Scientist: The target is aminopyrimidine aminohydrolase: MSFSADLGAKHKDLFESFWAHPFLRGLHDGTLPRECVIHYVGQDHQYLNAFIRCYGLGVARSPDRRWMAWFNEQIRFLLEDEQHPHHVMCEAVGISYDDVRQEDLVPSAQAYVNHMELCARDSLPVLMAGLLPCPWTYIWACTRAMSEDPPANDNPFHGWWAFYATDEVQNLLAEFQRGVDELAERASPSERDRMARAFERSCHHEVRFWEMAWSLESWTPPRGKTMIGTAH

The starting nanobody, numbered sequentially, is: EVKLVESGGGLVQPGGSLRLSCAASGSLSSLYTVGWYRQTPGKQRDLVADITIGGDTSYGDSVKGRFTISRDNTKNTVYLQMNSLKPEDTAVYYCYGQSFFGEEYWGQGTQVTVSS

Predicted starting complex, target first:
Amino acid sequence: MSFSADLGAKHKDLFESFWAHPFLRGLHDGTLPRECVIHYVGQDHQYLNAFIRCYGLGVARSPDRRWMAWFNEQIRFLLEDEQHPHHVMCEAVGISYDDVRQEDLVPSAQAYVNHMELCARDSLPVLMAGLLPCPWTYIWACTRAMSEDPPANDNPFHGWWAFYATDEVQNLLAEFQRGVDELAERASPSERDRMARAFERSCHHEVRFWEMAWSLESWTPPRGKTMIGTAH
Amino acid sequence: EVKLVESGGGLVQPGGSLRLSCAASGSLSSLYTVGWYRQTPGKQRDLVADITIGGDTSYGDSVKGRFTISRDNTKNTVYLQMNSLKPEDTAVYYCYGQSFFGEEYWGQGTQVTVSS
Repeated sequence: MSFSADLGAKHKDLFESFWAHPFLRGLHDGTLPRECVIHYVGQDHQYLNAFIRCYGLGVARSPDRRWMAWFNEQIRFLLEDEQHPHHVMCEAVGISYDDVRQEDLVPSAQAYVNHMELCARDSLPVLMAGLLPCPWTYIWACTRAMSEDPPANDNPFHGWWAFYATDEVQNLLAEFQRGVDELAERASPSERDRMARAFERSCHHEVRFWEMAWSLESWTPPRGKTMIGTAH
Repeated sequence: EVKLVESGGGLVQPGGSLRLSCAASGSLSSLYTVGWYRQTPGKQRDLVADITIGGDTSYGDSVKGRFTISRDNTKNTVYLQMNSLKPEDTAVYYCYGQSFFGEEYWGQGTQVTVSS
């Protein structure tokens, strides 16, 4: 079993938690509240800016032009093609993606960005392993849904599911996994352990990103819960 | 759980063609990569061809340009078209699948014999 396949197998419960999250279920059945969509898109826009910067650090750490070219293509994809799911989500709730306000990252999104930046400071193998769960969870979930239980054709979020299940996007995951496996083959036992930890933490961050958007997380501290049998 | 069952093996003359099929009992879409390995007596299984759910293919060096793998998720079937067969292609051909989580599934194999 390849290194990346072993990581996926070890953390299948986190992939299932990602799949089961109410945010993703709301995308699937077309019931996701407008405010959750807006919050998600605003945060994800800023998160993807950090992801692009991490790919830039990948270019700087590349051992040859093959790796540089691969990172360059990933940057182009995020700057150009990855906008389409955001446009679909914004249209579904009657806004324009171009009008989405730039917002500061909220605590959970900031924590994920900080994690990716620490991976980038470690090494190229650790960075790649830390970045892998993002495309993997999305592509896996959308492929599963589109093949086994597709969202209705009139679901306004249908295009979001379809985007991550396209041949191009699915092949991106294969390329990413092969890259991680290549790097793991040359990595020390200590570096492979750090790669595994980075991957696991990113899996947790993926689930928490949904929760952030679902709960409308902010920097404002929550009020204490004091009522028996109720919470606000 | 996925079960893989091969069919289409048999005896063929050199230069001939054969098409292998592999039927999945569960949803083929649960398998990220599907493909074919072959084994001759006393040797390890060698990759013949594989195909990802997105259609990205890989071929063993000895079969490039002669063999074509394809995948039909609606029929839960993967195919191996084998053209310009040579005696050295004689082997047991195994259908293979790997899930998104690295779980491996193997068929029982089908014999392909290329001889006069």

All structures here, and all verdicts on whether binding rises, falls or holds, are computed rather than measured.

The first mutant is S27E. The binder's Ser27, in CDR1, only grazes the target's Glu148. Is it predicted to bind more tightly than the starting design?

Colleague: No, predicted binding is weaker, and no reliable pose emerges. A glutamate so near Glu148 may be repelled. The starting sequence remains the working design.

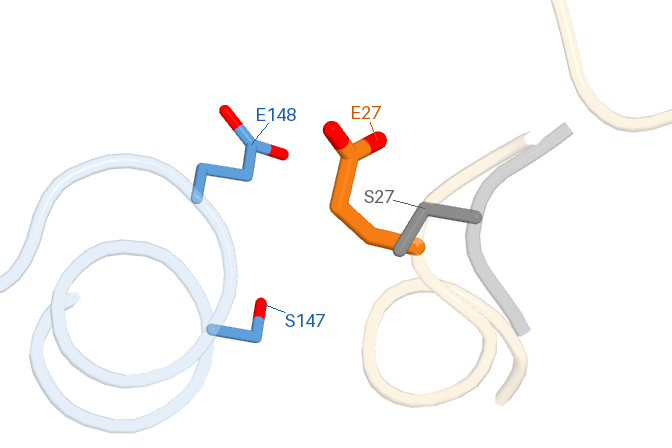
S27E near the target's Ser147 and Glu148, with the old side chain gray, the new one orange and target residues blue. In every panel, a dashed line is a polar contact in that particular model; the text counts only contacts that most of the models share.

Scientist: Phe101, in CDR3, rests against the target's Gly8, Ala9, Lys12, Phe15 and Trp140. What does F101W do to complex formation?

Colleague: It is predicted to be disfavoured, with no dependable placement of the binder. The larger indole may not fit a site that accommodates a phenyl ring.

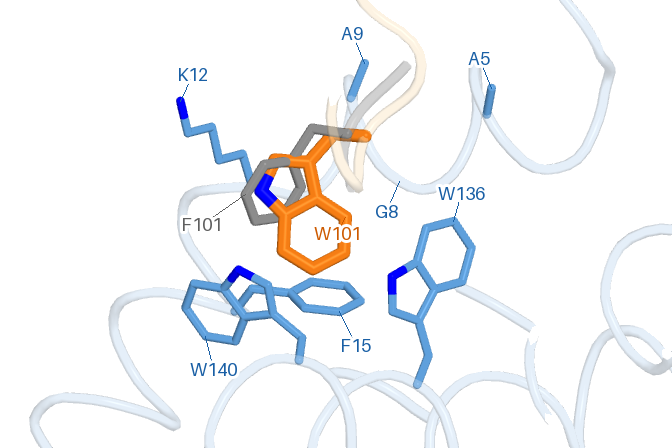
F101W overlaid on the earlier pose, with the target's Lys12, Phe15 and Trp140.

Scientist: Thr52, in CDR2, hydrogen-bonds to the target's Asn171. Should T52S bind more tightly than the working design?

Colleague: No, less tightly in the prediction, and its pose is uncertain. Serine keeps the hydroxyl, so the lost methyl group may be what matters.

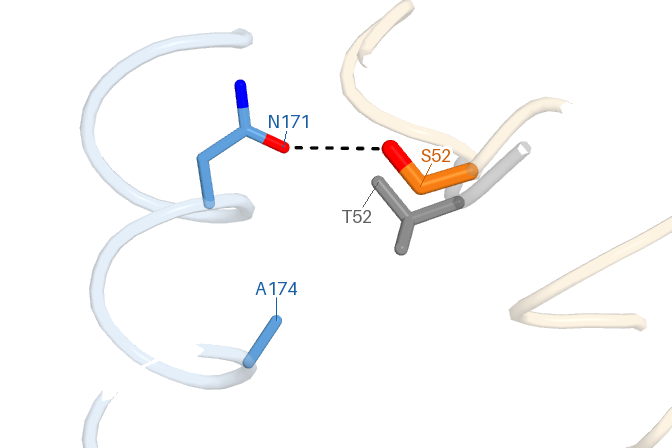
T52S beside the target's Asn171 and Ala174.

Scientist: Tyr32, in CDR1, hydrogen-bonds to the target's backbone at Gln170 and Ala174 and lies against Leu173 and Ala174. Is Y32K predicted to bind more strongly?

Colleague: No, it appears to bind more weakly, without a settled pose. A flexible, charged lysine is probably a poor substitute for a ring on that nonpolar patch.

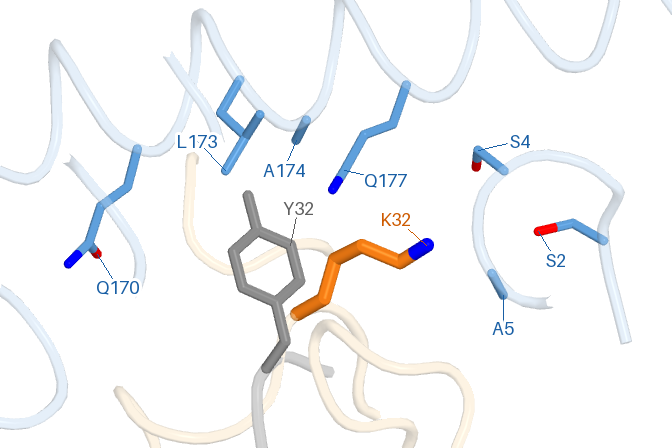
Y32K with the target's Gln170, Leu173, Ala174 and Gln177.

Scientist: Y32N/G54H replaces that tyrosine along with CDR2's Gly54, which brushes the target's Asp167, Gln170 and Asn171. True or false: it is predicted to bind less tightly.

Colleague: True, and the modelled pose is unreliable. Losing the ring or crowding the glycine's position could each be responsible.

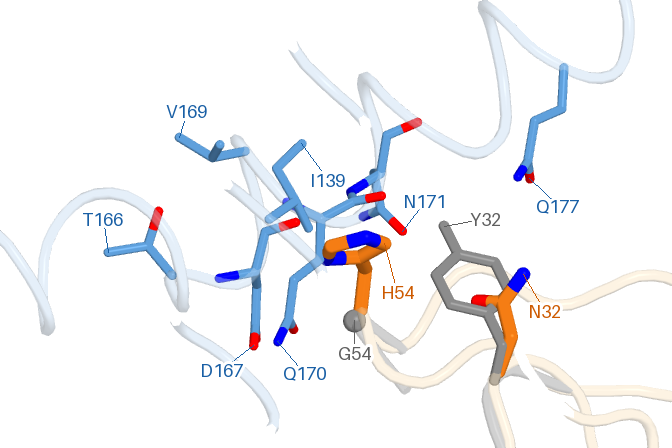
Y32N/G54H overlaid on the earlier pose, near the target's Asp167, Gln170 and Asn171.

Scientist: I53A/F101E changes CDR2's Ile53, which leans on the target's Gln170, and Phe101, which sits by its Phe15 and Trp140. Is predicted binding tighter?

Colleague: No, it is weaker, with no trustworthy pose. Both replacements remove hydrophobic surface, and the glutamate brings charge toward aromatic rings, but their effects can't be separated.

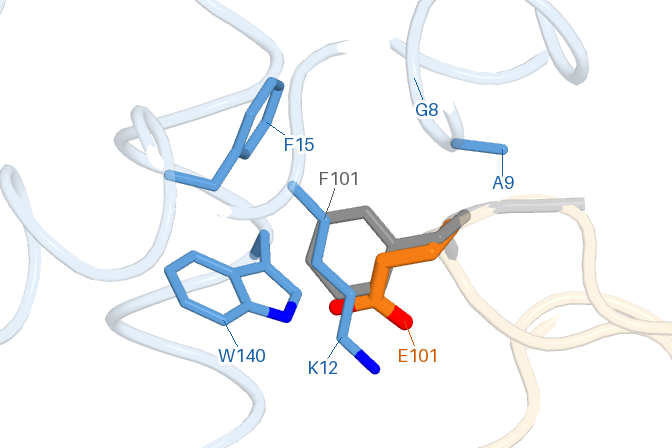
F101E overlaid on the earlier pose, with the target's Lys12, Phe15 and Trp140.

Scientist: Asp56, in CDR2, forms a salt bridge with the target's Arg178, while CDR3's Phe100 contacts its Trp140, Thr143 and Leu173. What is the forecast for D56N/F100M?

Colleague: Complex formation is predicted to be disfavoured, and the binder finds no clear position. It gives up both a charge and an aromatic ring, and either loss might hurt.

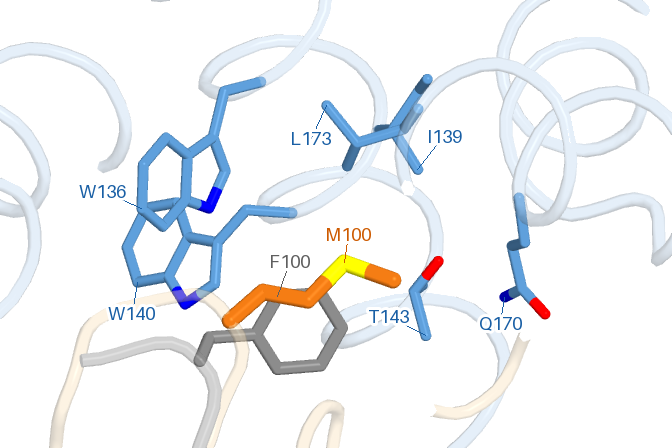
F100M among the target's Trp140, Thr143 and Leu173.

Scientist: D56S changes only the aspartate paired with the target's Arg178. Should it bind more tightly than the working design?

Colleague: No, less tightly by prediction, again with an uncertain pose. That suggests the carboxylate helps here in a way a short, neutral serine cannot.

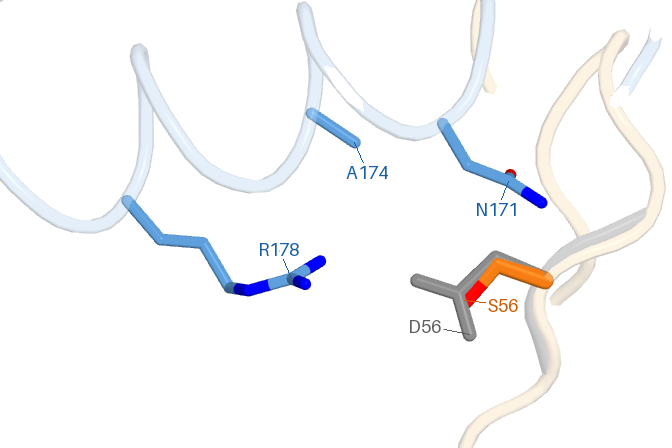
D56S overlaid on the earlier pose, near the target's Asn171, Ala174 and Arg178.

Scientist: In S58N/F100W, CDR2's Ser58 has no lasting target contact, and Phe100 is the ring against the target's Trp140, Thr143 and Leu173. Is it predicted to bind more strongly?

Colleague: Yes, it appears to, and it becomes the working design. Trp100 keeps those contacts and also reaches the target's Ile139, while Asn58 makes no consistent contact. Fuller coverage of the hydrophobic patch is a plausible reason, though neither replacement is tested alone.

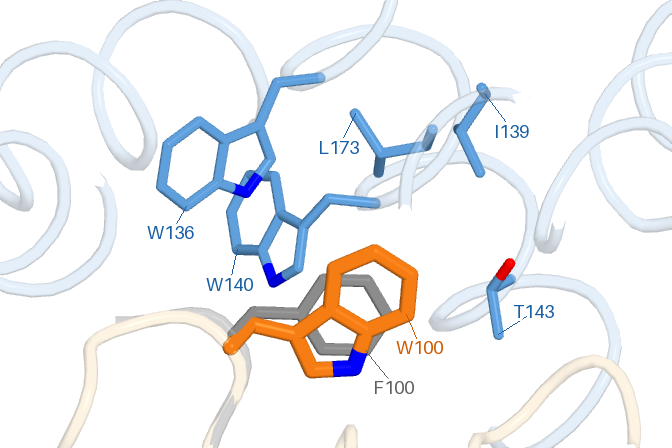
F100W with the target's Ile139, Trp140, Thr143 and Leu173.

Scientist: The binder's Ser27 now rests on the target's Glu148. True or false: S27A is predicted to bind less tightly.

Colleague: False; predicted binding is roughly equal, so the working design keeps serine. Alanine makes the same contact, suggesting that the hydroxyl is dispensable.

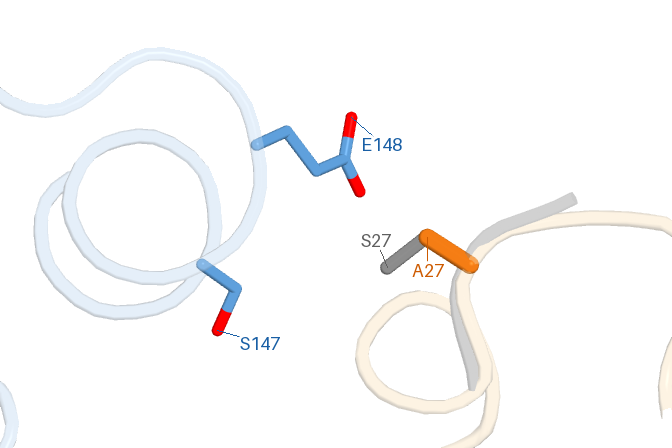
S27A beside the target's Ser147 and Glu148.

Scientist: Ile53 now touches the target's Thr143 and Gln170, and Trp100 covers its Ile139, Trp140, Thr143 and Leu173. Is I53Q/W100V expected to bind more tightly?

Colleague: No, predicted binding is much weaker, and no credible pose remains. Valine probably cannot span the tryptophan's patch, though the polar glutamine may share the blame.

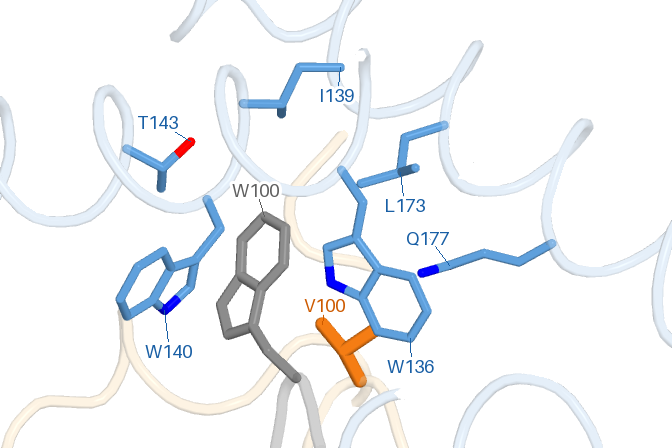
W100V overlaid on the earlier pose, with the target's Ile139, Trp140, Thr143 and Leu173.

Scientist: Tyr32 currently hydrogen-bonds to the target's Gln177 and to its backbone at Gln170 and Ala174, and also presses on Ala174. How does Y32F affect complex formation?

Colleague: It is predicted to be strongly favoured, making this the working design. Phe32 loses the hydrogen bonds but lies against both Leu173 and Ala174. The ring may settle better without a hydroxyl, whose bonds perhaps never repaid the cost of shedding water.

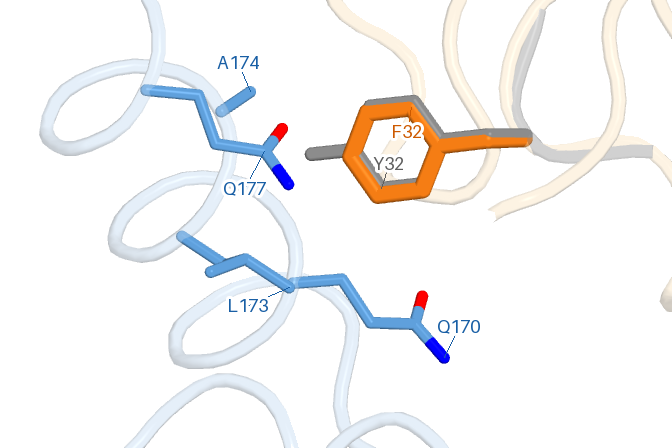
Y32F with the target's Gln170, Leu173, Ala174 and Gln177.

Scientist: Thr52 now only skims the target's Asn171. Should T52V bind more tightly than the working design?

Colleague: Yes, more tightly in the prediction, so it is carried forward. Val52 packs against the target's Ala174, and the backbones of the binder's Gly55 and Asp56 gain hydrogen bonds to Asn171. Ser27 loses touch with the target's Glu148, and Ile53 with its Thr143. Swapping a hydroxyl for a methyl seems to seat CDR2 better.

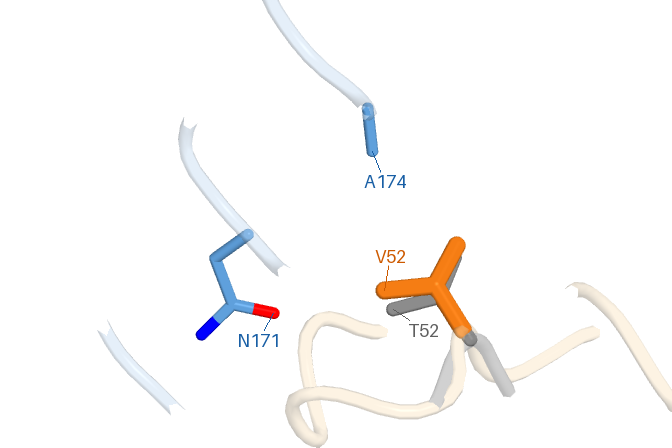
T52V beside the target's Asn171 and Ala174.

Scientist: Gly55, in CDR2, has that backbone hydrogen bond to the target's Asn171. Is G55L predicted to bind more strongly?

Colleague: No, it appears to bind far more weakly. Leu55 keeps the bond and touches the target's Asp167, while Asp56 regains its salt bridge with Arg178 and Trp100 reaches Trp136. However, the binder's Gly54 and Asp56 lose their backbone bonds to Asn171, and Val52 leaves Ala174. The loop may need glycine's flexibility to hold its shape.

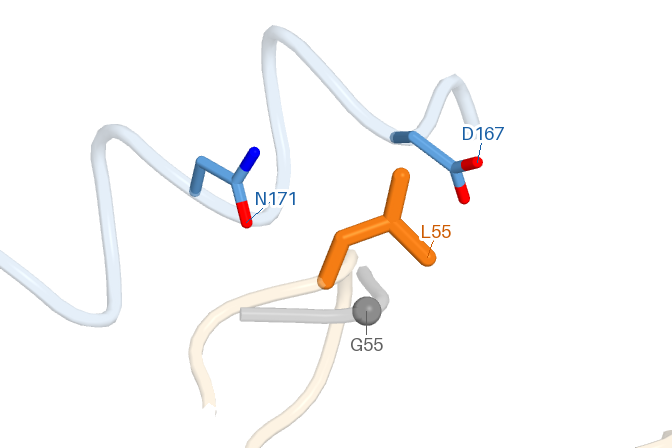
G55L near the target's Asp167 and Asn171.

Scientist: Phe32 lies on the target's Leu173 and Ala174. Asp56 rests against its Asn171, bonding through backbone and side chain, but sits near the like-charged Glu175. True or false: F32V/D56P is predicted to bind less tightly.

Colleague: True, by a wide margin. Val32 makes no stable contact, and Pro56 touches Asn171 without bonding. The binder's Gly54 and Gly55 lose their bonds too, and Val52 leaves Ala174, although Phe101 picks up the target's Ala9. Valine is probably too short, and proline lacks a backbone NH and restricts the loop. Either could be costly.

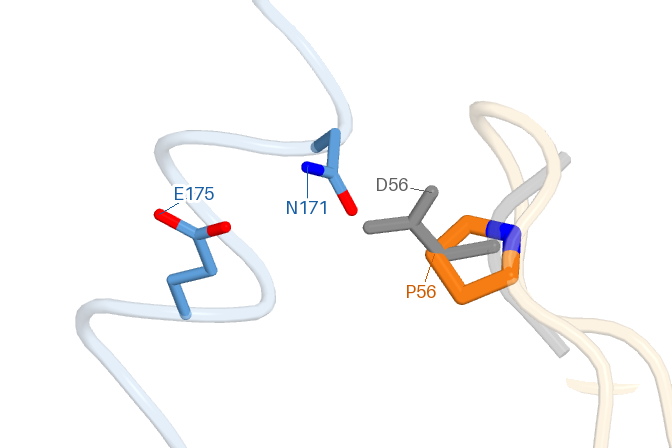
D56P beside the target's Asn171 and Glu175.

Scientist: Val52 sits against the target's Ala174. Is V52A expected to bind more tightly?

Colleague: No, predicted binding is weaker. Ala52 hardly reaches Ala174, and the binder's Ser29 loses a hydrogen bond to the target's Ser147, though Ile53 regains Thr143 and Asp56 pairs with Arg178. Together with the serine and threonine results, this suggests position 52 needs some nonpolar bulk.

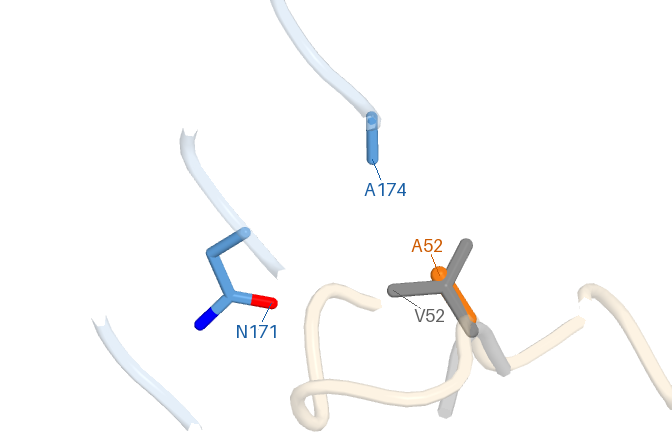
V52A beside the target's Asn171 and Ala174.

Scientist: D56W/G102Y replaces the aspartate bonded to the target's Asn171 and CDR3's Gly102, which just brushes its Met1 and Ala5. What happens to complex formation?

Colleague: It is predicted to be strongly disfavoured. Trp56 keeps the backbone bond to Asn171 and lies against the target's Ala174, Glu175 and Arg178, while Tyr102 packs against Met1 and Ala5. Those added contacts don't explain the drop. The lost side-chain hydrogen bond or strain in either loop might.

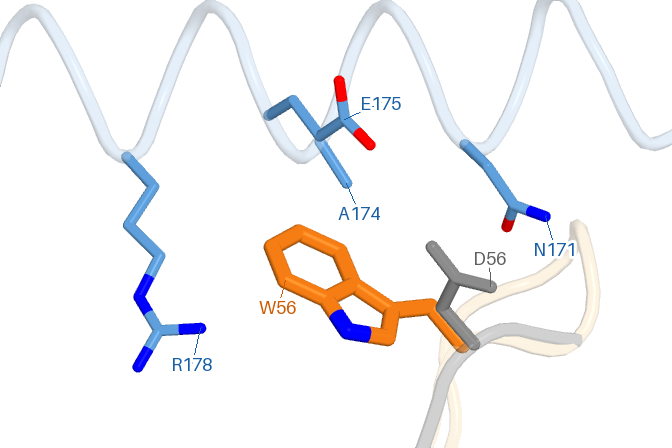
D56W with the target's Asn171, Ala174, Glu175 and Arg178.

Scientist: Which design comes out best overall?

Colleague: The one carrying Y32F/T52V/S58N/F100W, which has a confidently modelled interface and is predicted to bind far better than the start: EVKLVESGGGLVQPGGSLRLSCAASGSLSSLFTVGWYRQTPGKQRDLVADIVIGGDTNYGDSVKGRFTISRDNTKNTVYLQMNSLKPEDTAVYYCYGQSWFGEEYWGQGTQVTVSS

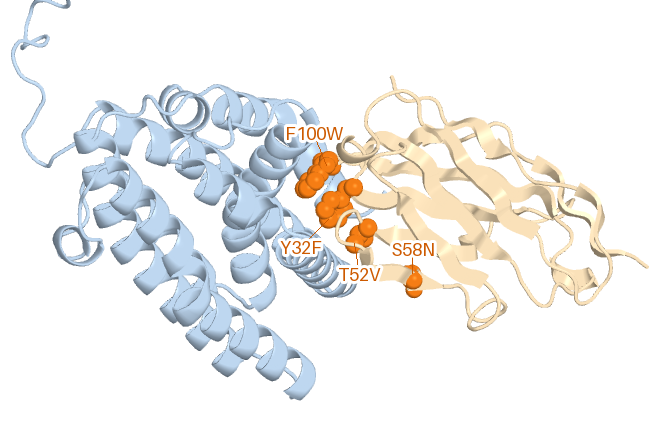
The final complex, with the target pale blue, the binder pale orange and side chains that differ from the start as orange spheres.

Scientist: What does this target want from a binder?

Colleague: The predictions favour aromatic rings at three binder positions. Phe32 covers the target's Leu173 and Ala174, Trp100 covers Ile139, Trp140, Thr143 and Leu173, and Phe101 meets Gly8, Lys12, Phe15 and Trp140.

In CDR2, they favour a branched, nonpolar Val52 against the target's Ala174, with Ile53 kept against Gln170. The binder's Gly54, Gly55 and Asp56 all hold Asn171 through backbone hydrogen bonds. Every mutant that changes Asp56 fares worse, even though its salt bridge is absent from the final design. In CDR1, Ser29 bonds to the target's Ser147, and position 27 tolerates serine or alanine.

They argue against glutamate at 27, lysine or tyrosine at 32, small side chains at 52, leucine at 55 and tryptophan at 101. On less direct evidence from paired replacements, they also discourage giving up any of the three rings or putting bulk in place of Gly54 or Gly102.